Student: The target is an HTH ArsR-type domain-containing protein, with this sequence: MSIMQIASALSSETRLKLIRIISNNQLSAVEAFKIYNKTYNEKKHRETIYRELEILVKSNILNKSYLKNKKKIVYELVSEKIIFDLLKNQIEFKKR

The starting nanobody is: EVQLVESGGGLVQAGGSLRLSCVASGITLAGNVLAWYRQPPGNERDWVATINDGGAAYADSVKGRFTVSRDNAKNTLYLQMNSLEPEDTATYYCWDVDADIWGQGTLVTVSS

Here is the predicted structure of the unmutated complex.
Amino acid sequence: MSIMQIASALSSETRLKLIRIISNNQLSAVEAFKIYNKTYNEKKHRETIYRELEILVKSNILNKSYLKNKKKIVYELVSEKIIFDLLKNQIEFKKR
Amino acid sequence: EVQLVESGGGLVQAGGSLRLSCVASGITLAGNVLAWYRQPPGNERDWVATINDGGAAYADSVKGRFTVSRDNAKNTLYLQMNSLEPEDTATYYCWDVDADIWGQGTLVTVSS
Repeated sequence: MSIMQIASALSSETRLKLIRIISNNQLSAVEAFKIYNKTYNEKKHRETIYRELEILVKSNILNKSYLKNKKKIVYELVSEKIIFDLLKNQIEFKKR
Repeated sequence: EVQLVESGGGLVQAGGSLRLSCVASGITLAGNVLAWYRQPPGNERDWVATINDGGAAYADSVKGRFTVSRDNAKNTLYLQMNSLEPEDTATYYCWDVDADIWGQGTLVTVSS
């Protein structure tokens, strides 16, 4: 996972807002969509929010998993902190 | 009939604490995504906190001061508000995100 890939994924106001909404929760795409539009007073389409969430999954910022007790797919934050070591060209995902 | 009813609002001095309740009738809160929002006078509703089975999320402005929780046996959502500031003055609403049902709101006023 390159610094450029992660930086690109984070270079979106919509994706940063989605990260804040998800925080320490596990939300489905529909729940994230509802909360996003209500929180920011926007009219994003459901498919737009889904696409933004999938970009964050591909960049390892979010994890996608199946929640058996709710029988739904949810998104959750992989780590709260990402450390860029610019001299070593390295990235560290810091778990709490 | 499905209702969410907030209570526990009132006048409190800065630095004080309040506990808000949101009691549901006609719907079960357990298993749902629930949220608190607030509407300061003359402004739009702002997100405060979200809770589900996996955990809770908070707006930056309330993190560390507010705690959302629920009691499934009482079908009640709570918001514990500590270290209140005048900027916390607002009408507070609960929202069952899955059912798309809102409460009527309860007014919190924080004086200097």

How does it sit?

Tutor: Numbering is sequential along each chain, not an antibody scheme. The nanobody's CDR3 and framework residues Y37, W47 and W102 cover a target helix bearing E31, K34, I35, K38 and T39. CDR2 meets the target loop at N25 and Q26, while CDR1 reaches target L27, E31 and K70. Every structure and binding effect discussed here is computed, not measured.

Student: What happens with A57V? The nanobody's A57, in CDR2, only grazes target residues I21 to N25.

Tutor: The modelled interface deteriorates, and no reliable pose emerges. A branched side chain may be too bulky here.

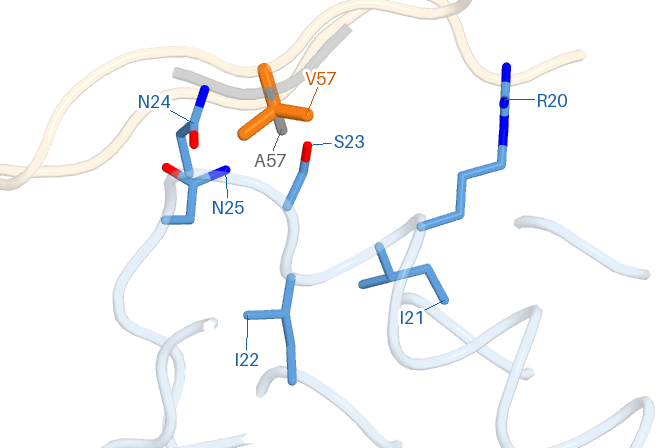
A57V beside target I21 to N25, with the old side chain gray, the new one orange and target residues blue. Dashes in these pictures mark polar contacts in a single prediction; only those that persist from model to model count as bonds in the text.

Student: What about L29I, G31A and A56S together? In CDR1, L29 has no stable contact and G31 makes a backbone hydrogen bond to target K70. In CDR2, A56 makes one to target N25.

Tutor: The combination is predicted to improve binding and becomes the current lead. I29 stays uninvolved and A31 loses the K70 bond, but S56 pairs its backbone with target N24, and the nanobody's T50 gains a bond to N25. A closer fit along that loop may help, though no single mutation can be credited.

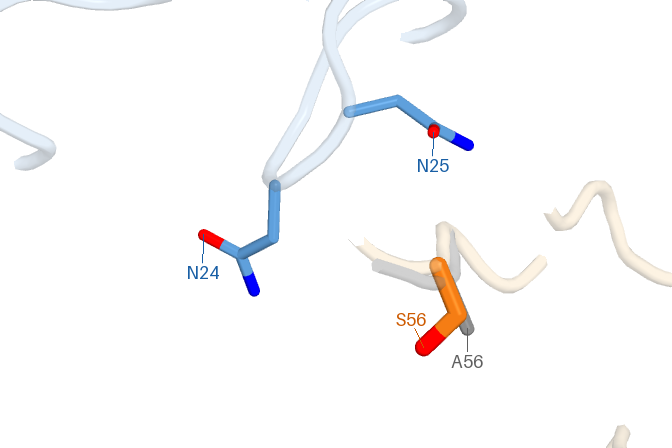
A56S with target N24 and N25.

Student: And A57D, at the alanine skirting target I21 to N25?

Tutor: It is predicted to be strongly deleterious, leaving no dependable pose. Valine and aspartate are both larger than alanine, so space is probably limited, and burying a charge could add to the cost.

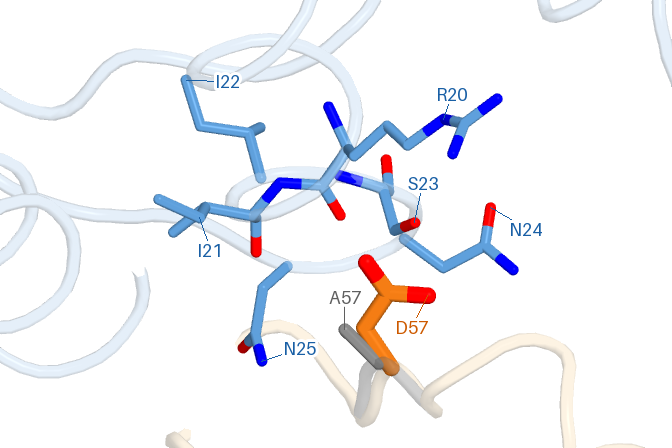
A57D laid onto the earlier design's pose, near target I21 to N25.

Student: W95 in CDR3 rests against target K34, I35 and K38. How does W95F fare?

Tutor: It is predicted to impair binding. Phenylalanine keeps only K38, and a new salt bridge from the nanobody's D100 to that lysine does not compensate. Tryptophan's broader ring seems necessary to span this stretch of helix.

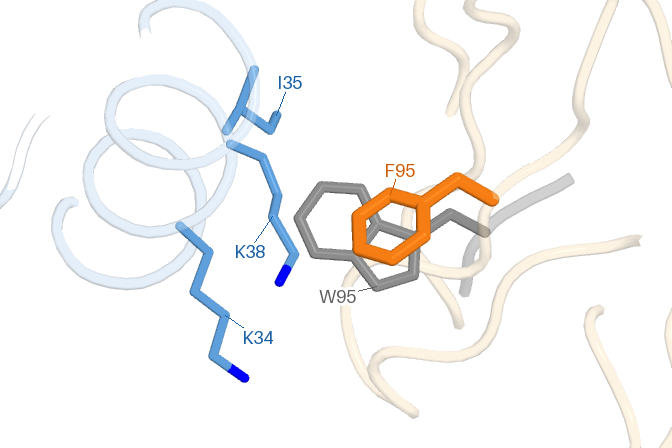
W95F against target K34, I35 and K38.

Student: What does D53T do? This CDR2 aspartate packs against target K70 and forms a salt bridge with it.

Tutor: The modelled interface deteriorates. Threonine still touches and hydrogen-bonds to K70, so the missing negative charge is the likely cause.

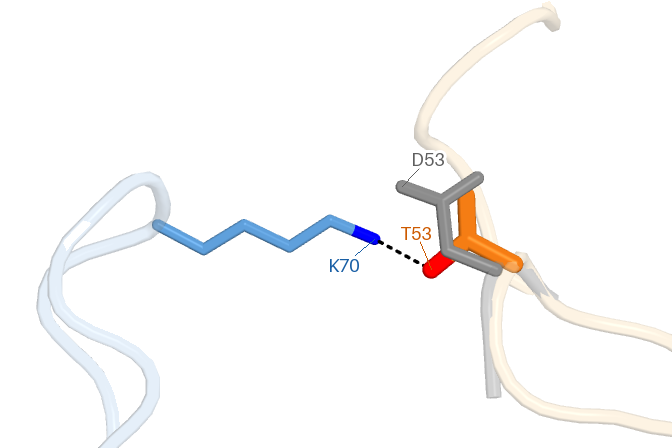
D53T beside target K70.

Student: N52, also in CDR2, hydrogen-bonds to target N25 and the backbone of Q26. What about N52K?

Tutor: Lysine is predicted to impair binding severely, and the pose becomes uncertain. A long, charged chain probably cannot reproduce the compact amide's two bonds.

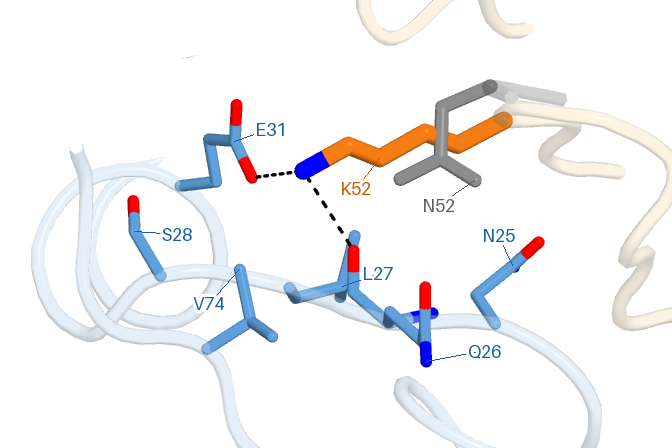
N52K near target N25, Q26 and E31.

Student: Another design combines G54R, S56D and D98T. G54 skims target N24 to Q26, and S56 pairs with N24. D98, in CDR3, lies against target E31, a like charge, and has a backbone bond to K34.

Tutor: Together they are predicted to be neutral, so the current lead stands. R54 bonds to Q26 and forms a salt bridge with E31, but approaches the target's positive K70 and K72. D56 keeps the backbone pairing, while T98 sheds both the repulsion and the K34 bond. Gains and losses may cancel.

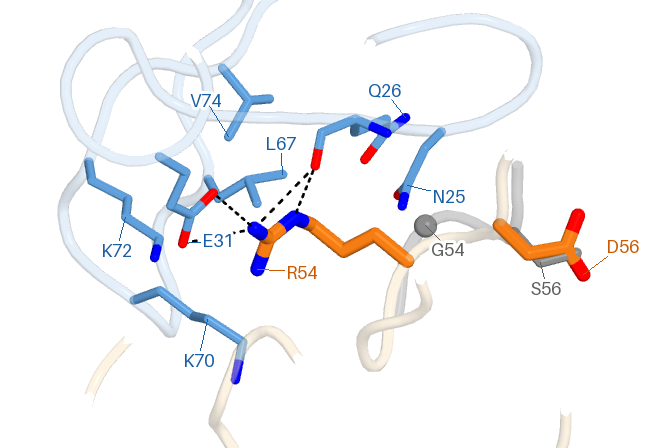
G54R and S56D near target N25, Q26, E31 and K70.

Student: And A30I, at a CDR1 position with no lasting target contact?

Tutor: The modelled interface is essentially unchanged, and the mutation is not kept. Isoleucine finds no steady partner either.

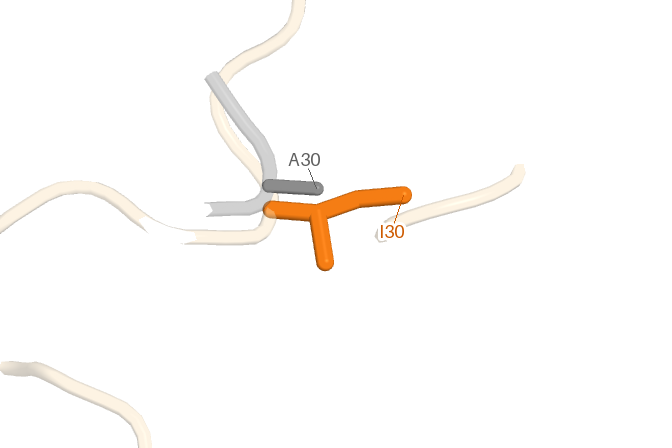
A30I, with no target residue close enough to draw.

Student: How about A31K, I51L and G55I? A31 brushes target K70 and K72, while I51 and G55 in CDR2 lightly touch target N25, with G55 also near N24.

Tutor: This set is predicted to be deleterious. K31 still brushes K70, L51 loses contact, I55 presses on N24 and N25, and the nanobody's T50 loses its N25 bond. Crowding or repulsion between lysines could be responsible, but the mutations cannot be separated.

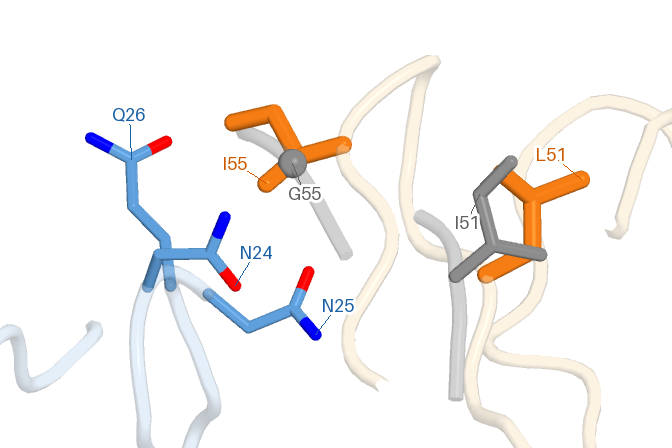
G55I and I51L beside target N24, N25 and Q26.

Student: What does D98N do alone, given that aspartate's position against target E31 and its backbone bond to K34?

Tutor: The modelled interface improves, making this the current lead. N98 hydrogen-bonds to E31, although the K34 bond and T50's bond to target N25 disappear. Replacing a repelling carboxylate with a similarly sized donor probably explains the gain.

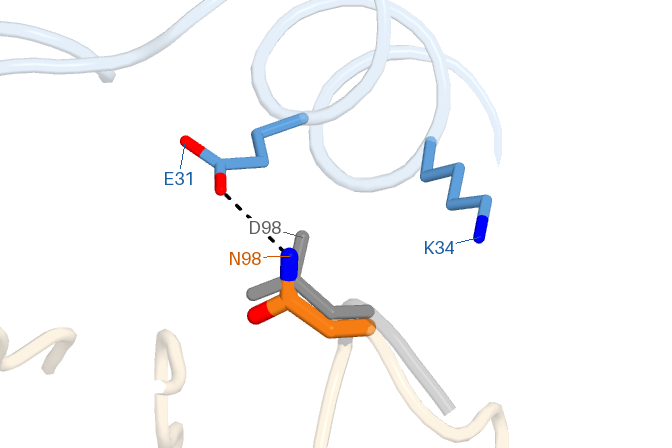
D98N with target E31 and K34.

Student: What about N52T, G55T and V97Y? N52 bonds to target N25 and Q26, and G55 now has a backbone bond to N25. V97, in CDR3, lies on target K34 and I35, with a backbone bond to K34.

Tutor: The modelled interface deteriorates sharply, with no trustworthy pose. Three contact points change at once, so lost hydrogen bonds or added bulk could each be at fault.

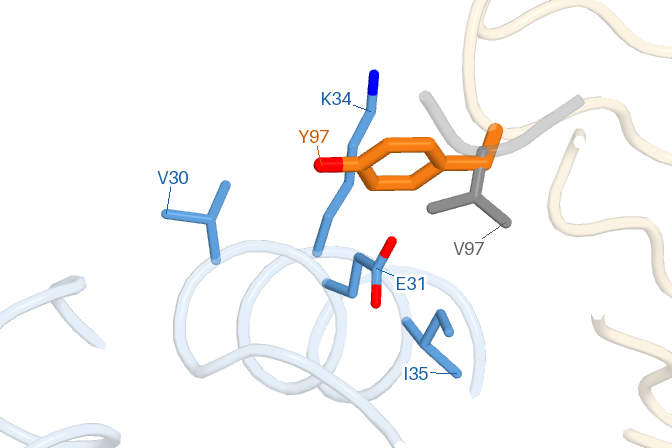
V97Y near target E31, K34 and I35.

Student: V33 in CDR1 packs against target L27 and E31. How does V33T do?

Tutor: It is predicted to be beneficial and joins the current lead. Threonine hydrogen-bonds to E31, though the nanobody's S56 loses its pairing with target N24. A hydroxyl on a valine-sized side chain likely suits the carboxylate better than a methyl does.

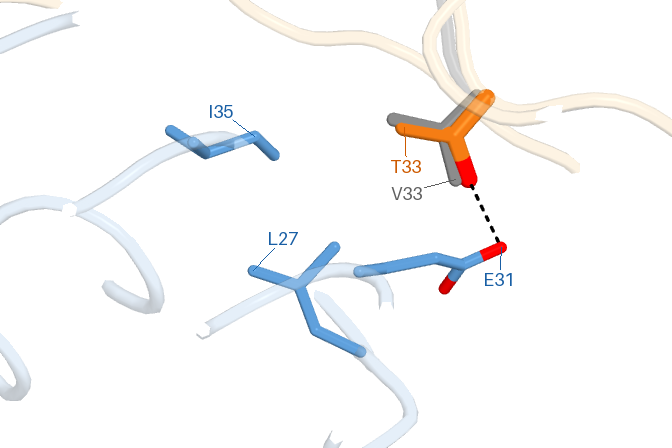
V33T beside target L27, E31 and I35.

Student: And D53E, at the aspartate that packs and forms a salt bridge with target K70?

Tutor: Glutamate is predicted to improve binding, so it enters the current lead. The salt bridge persists with less packing. Extra reach may allow better geometry, but the contacts alone do not explain the gain.

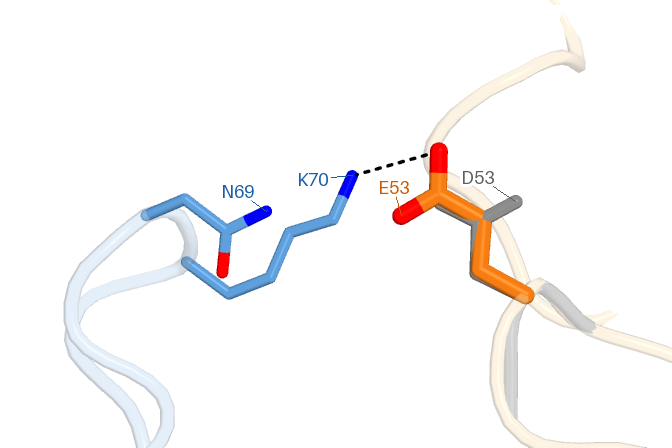
D53E with target N69 and K70.

Student: What about G54D, where glycine barely reaches target N24 to Q26?

Tutor: The modelled interface deteriorates, even though D54 packs on Q26 and forms a salt bridge with target K70. Those contacts do not account for the result; perhaps CDR2 benefits from glycine's flexibility.

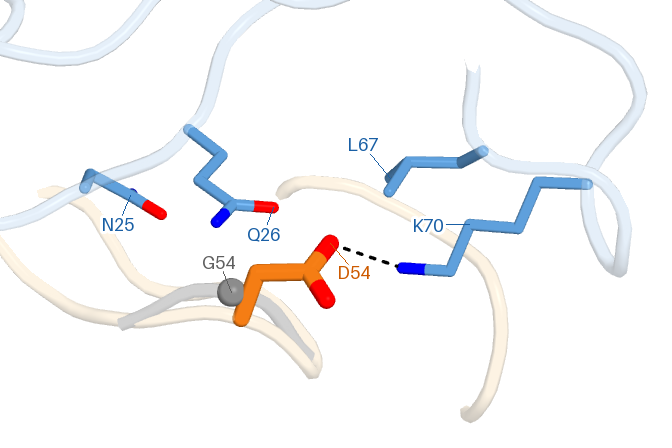
G54D near target Q26, L67 and K70.

Student: Suppose G54D comes with T33N and T50V. T33 bonds to and rests on target E31, while T50 in CDR2 grazes target N25 and I35.

Tutor: That design is predicted to be highly deleterious and has no credible pose. It does worse than G54D alone, suggesting that one or both threonines matter.

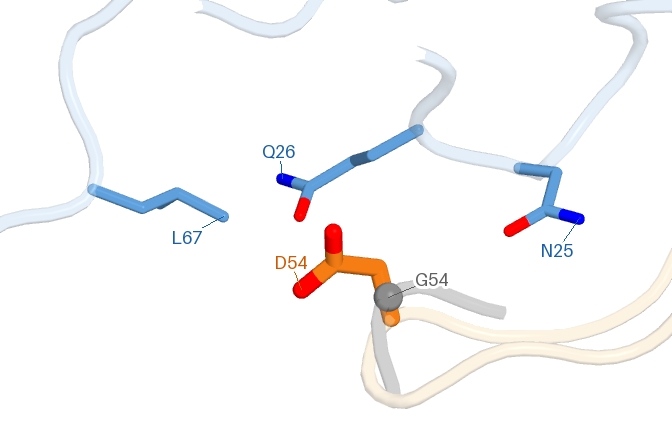
G54D laid onto the earlier design's pose, near target N25, Q26 and L67.

Student: S56 now only skims target N24 and N25. What does reverting it with S56A do?

Tutor: The reversion is predicted to be neutral, and the current lead keeps serine. Alanine makes the same light contacts, so the hydroxyl seems to contribute little at this stage.

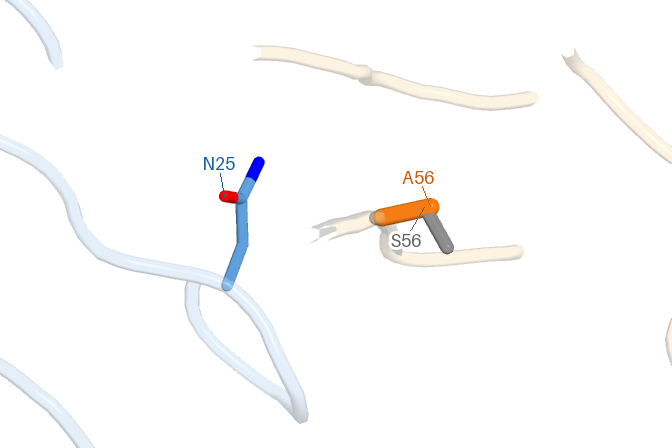
S56A beside target N25.

Student: What about T33S, G55D and N98D? T33 and N98 both hydrogen-bond to target E31, and G55 has its backbone bond to target N25.

Tutor: They are predicted to impair binding greatly, and no convincing pose remains. Restoring D98 plausibly revives the repulsion with E31, but the other two mutations may contribute.

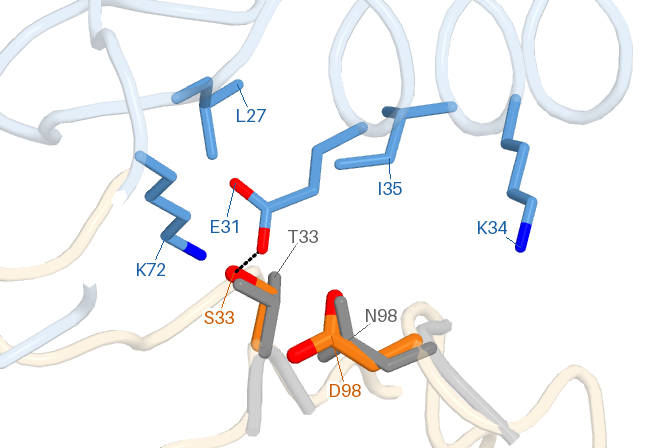
T33S and N98D near target E31 and K34.

Student: Which design is best overall?

Tutor: The one carrying L29I, G31A, V33T, D53E, A56S and D98N. Its modelled interface is confident and greatly improved over the start. Its sequence is: EVQLVESGGGLVQAGGSLRLSCVASGITIAANTLAWYRQPPGNERDWVATINEGGSAYADSVKGRFTVSRDNAKNTLYLQMNSLEPEDTATYYCWDVNADIWGQGTLVTVSS

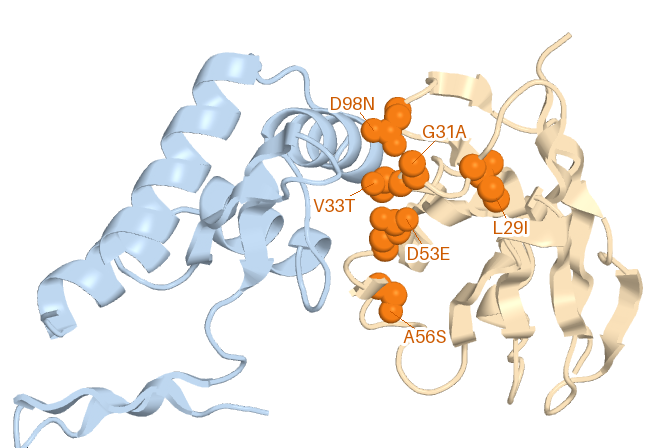
The final complex, with the target pale blue, the nanobody pale orange and side chains that differ from the start as orange spheres.

Student: So what does this target want from a binder?

Tutor: The predictions favor compact, neutral hydrogen-bond donors around target E31, supplied by T33 and N98, and an acid facing target K70, with E53 the best tried. The target helix from K34 to T39 takes aromatic and hydrophobic cover from the nanobody's W95, V97, Y37, W47 and W102, while framework D60 forms a salt bridge with target R20. Along the target's N25 and Q26 loop, the predictions favor the amide of N52 and a small A57. Keeping G55 is prudent, although it was only changed alongside other residues.

They argue against an acid at nanobody position 54 or 98, lysine at 52, larger side chains at 57, a smaller ring at 95 and losing the charge at 53.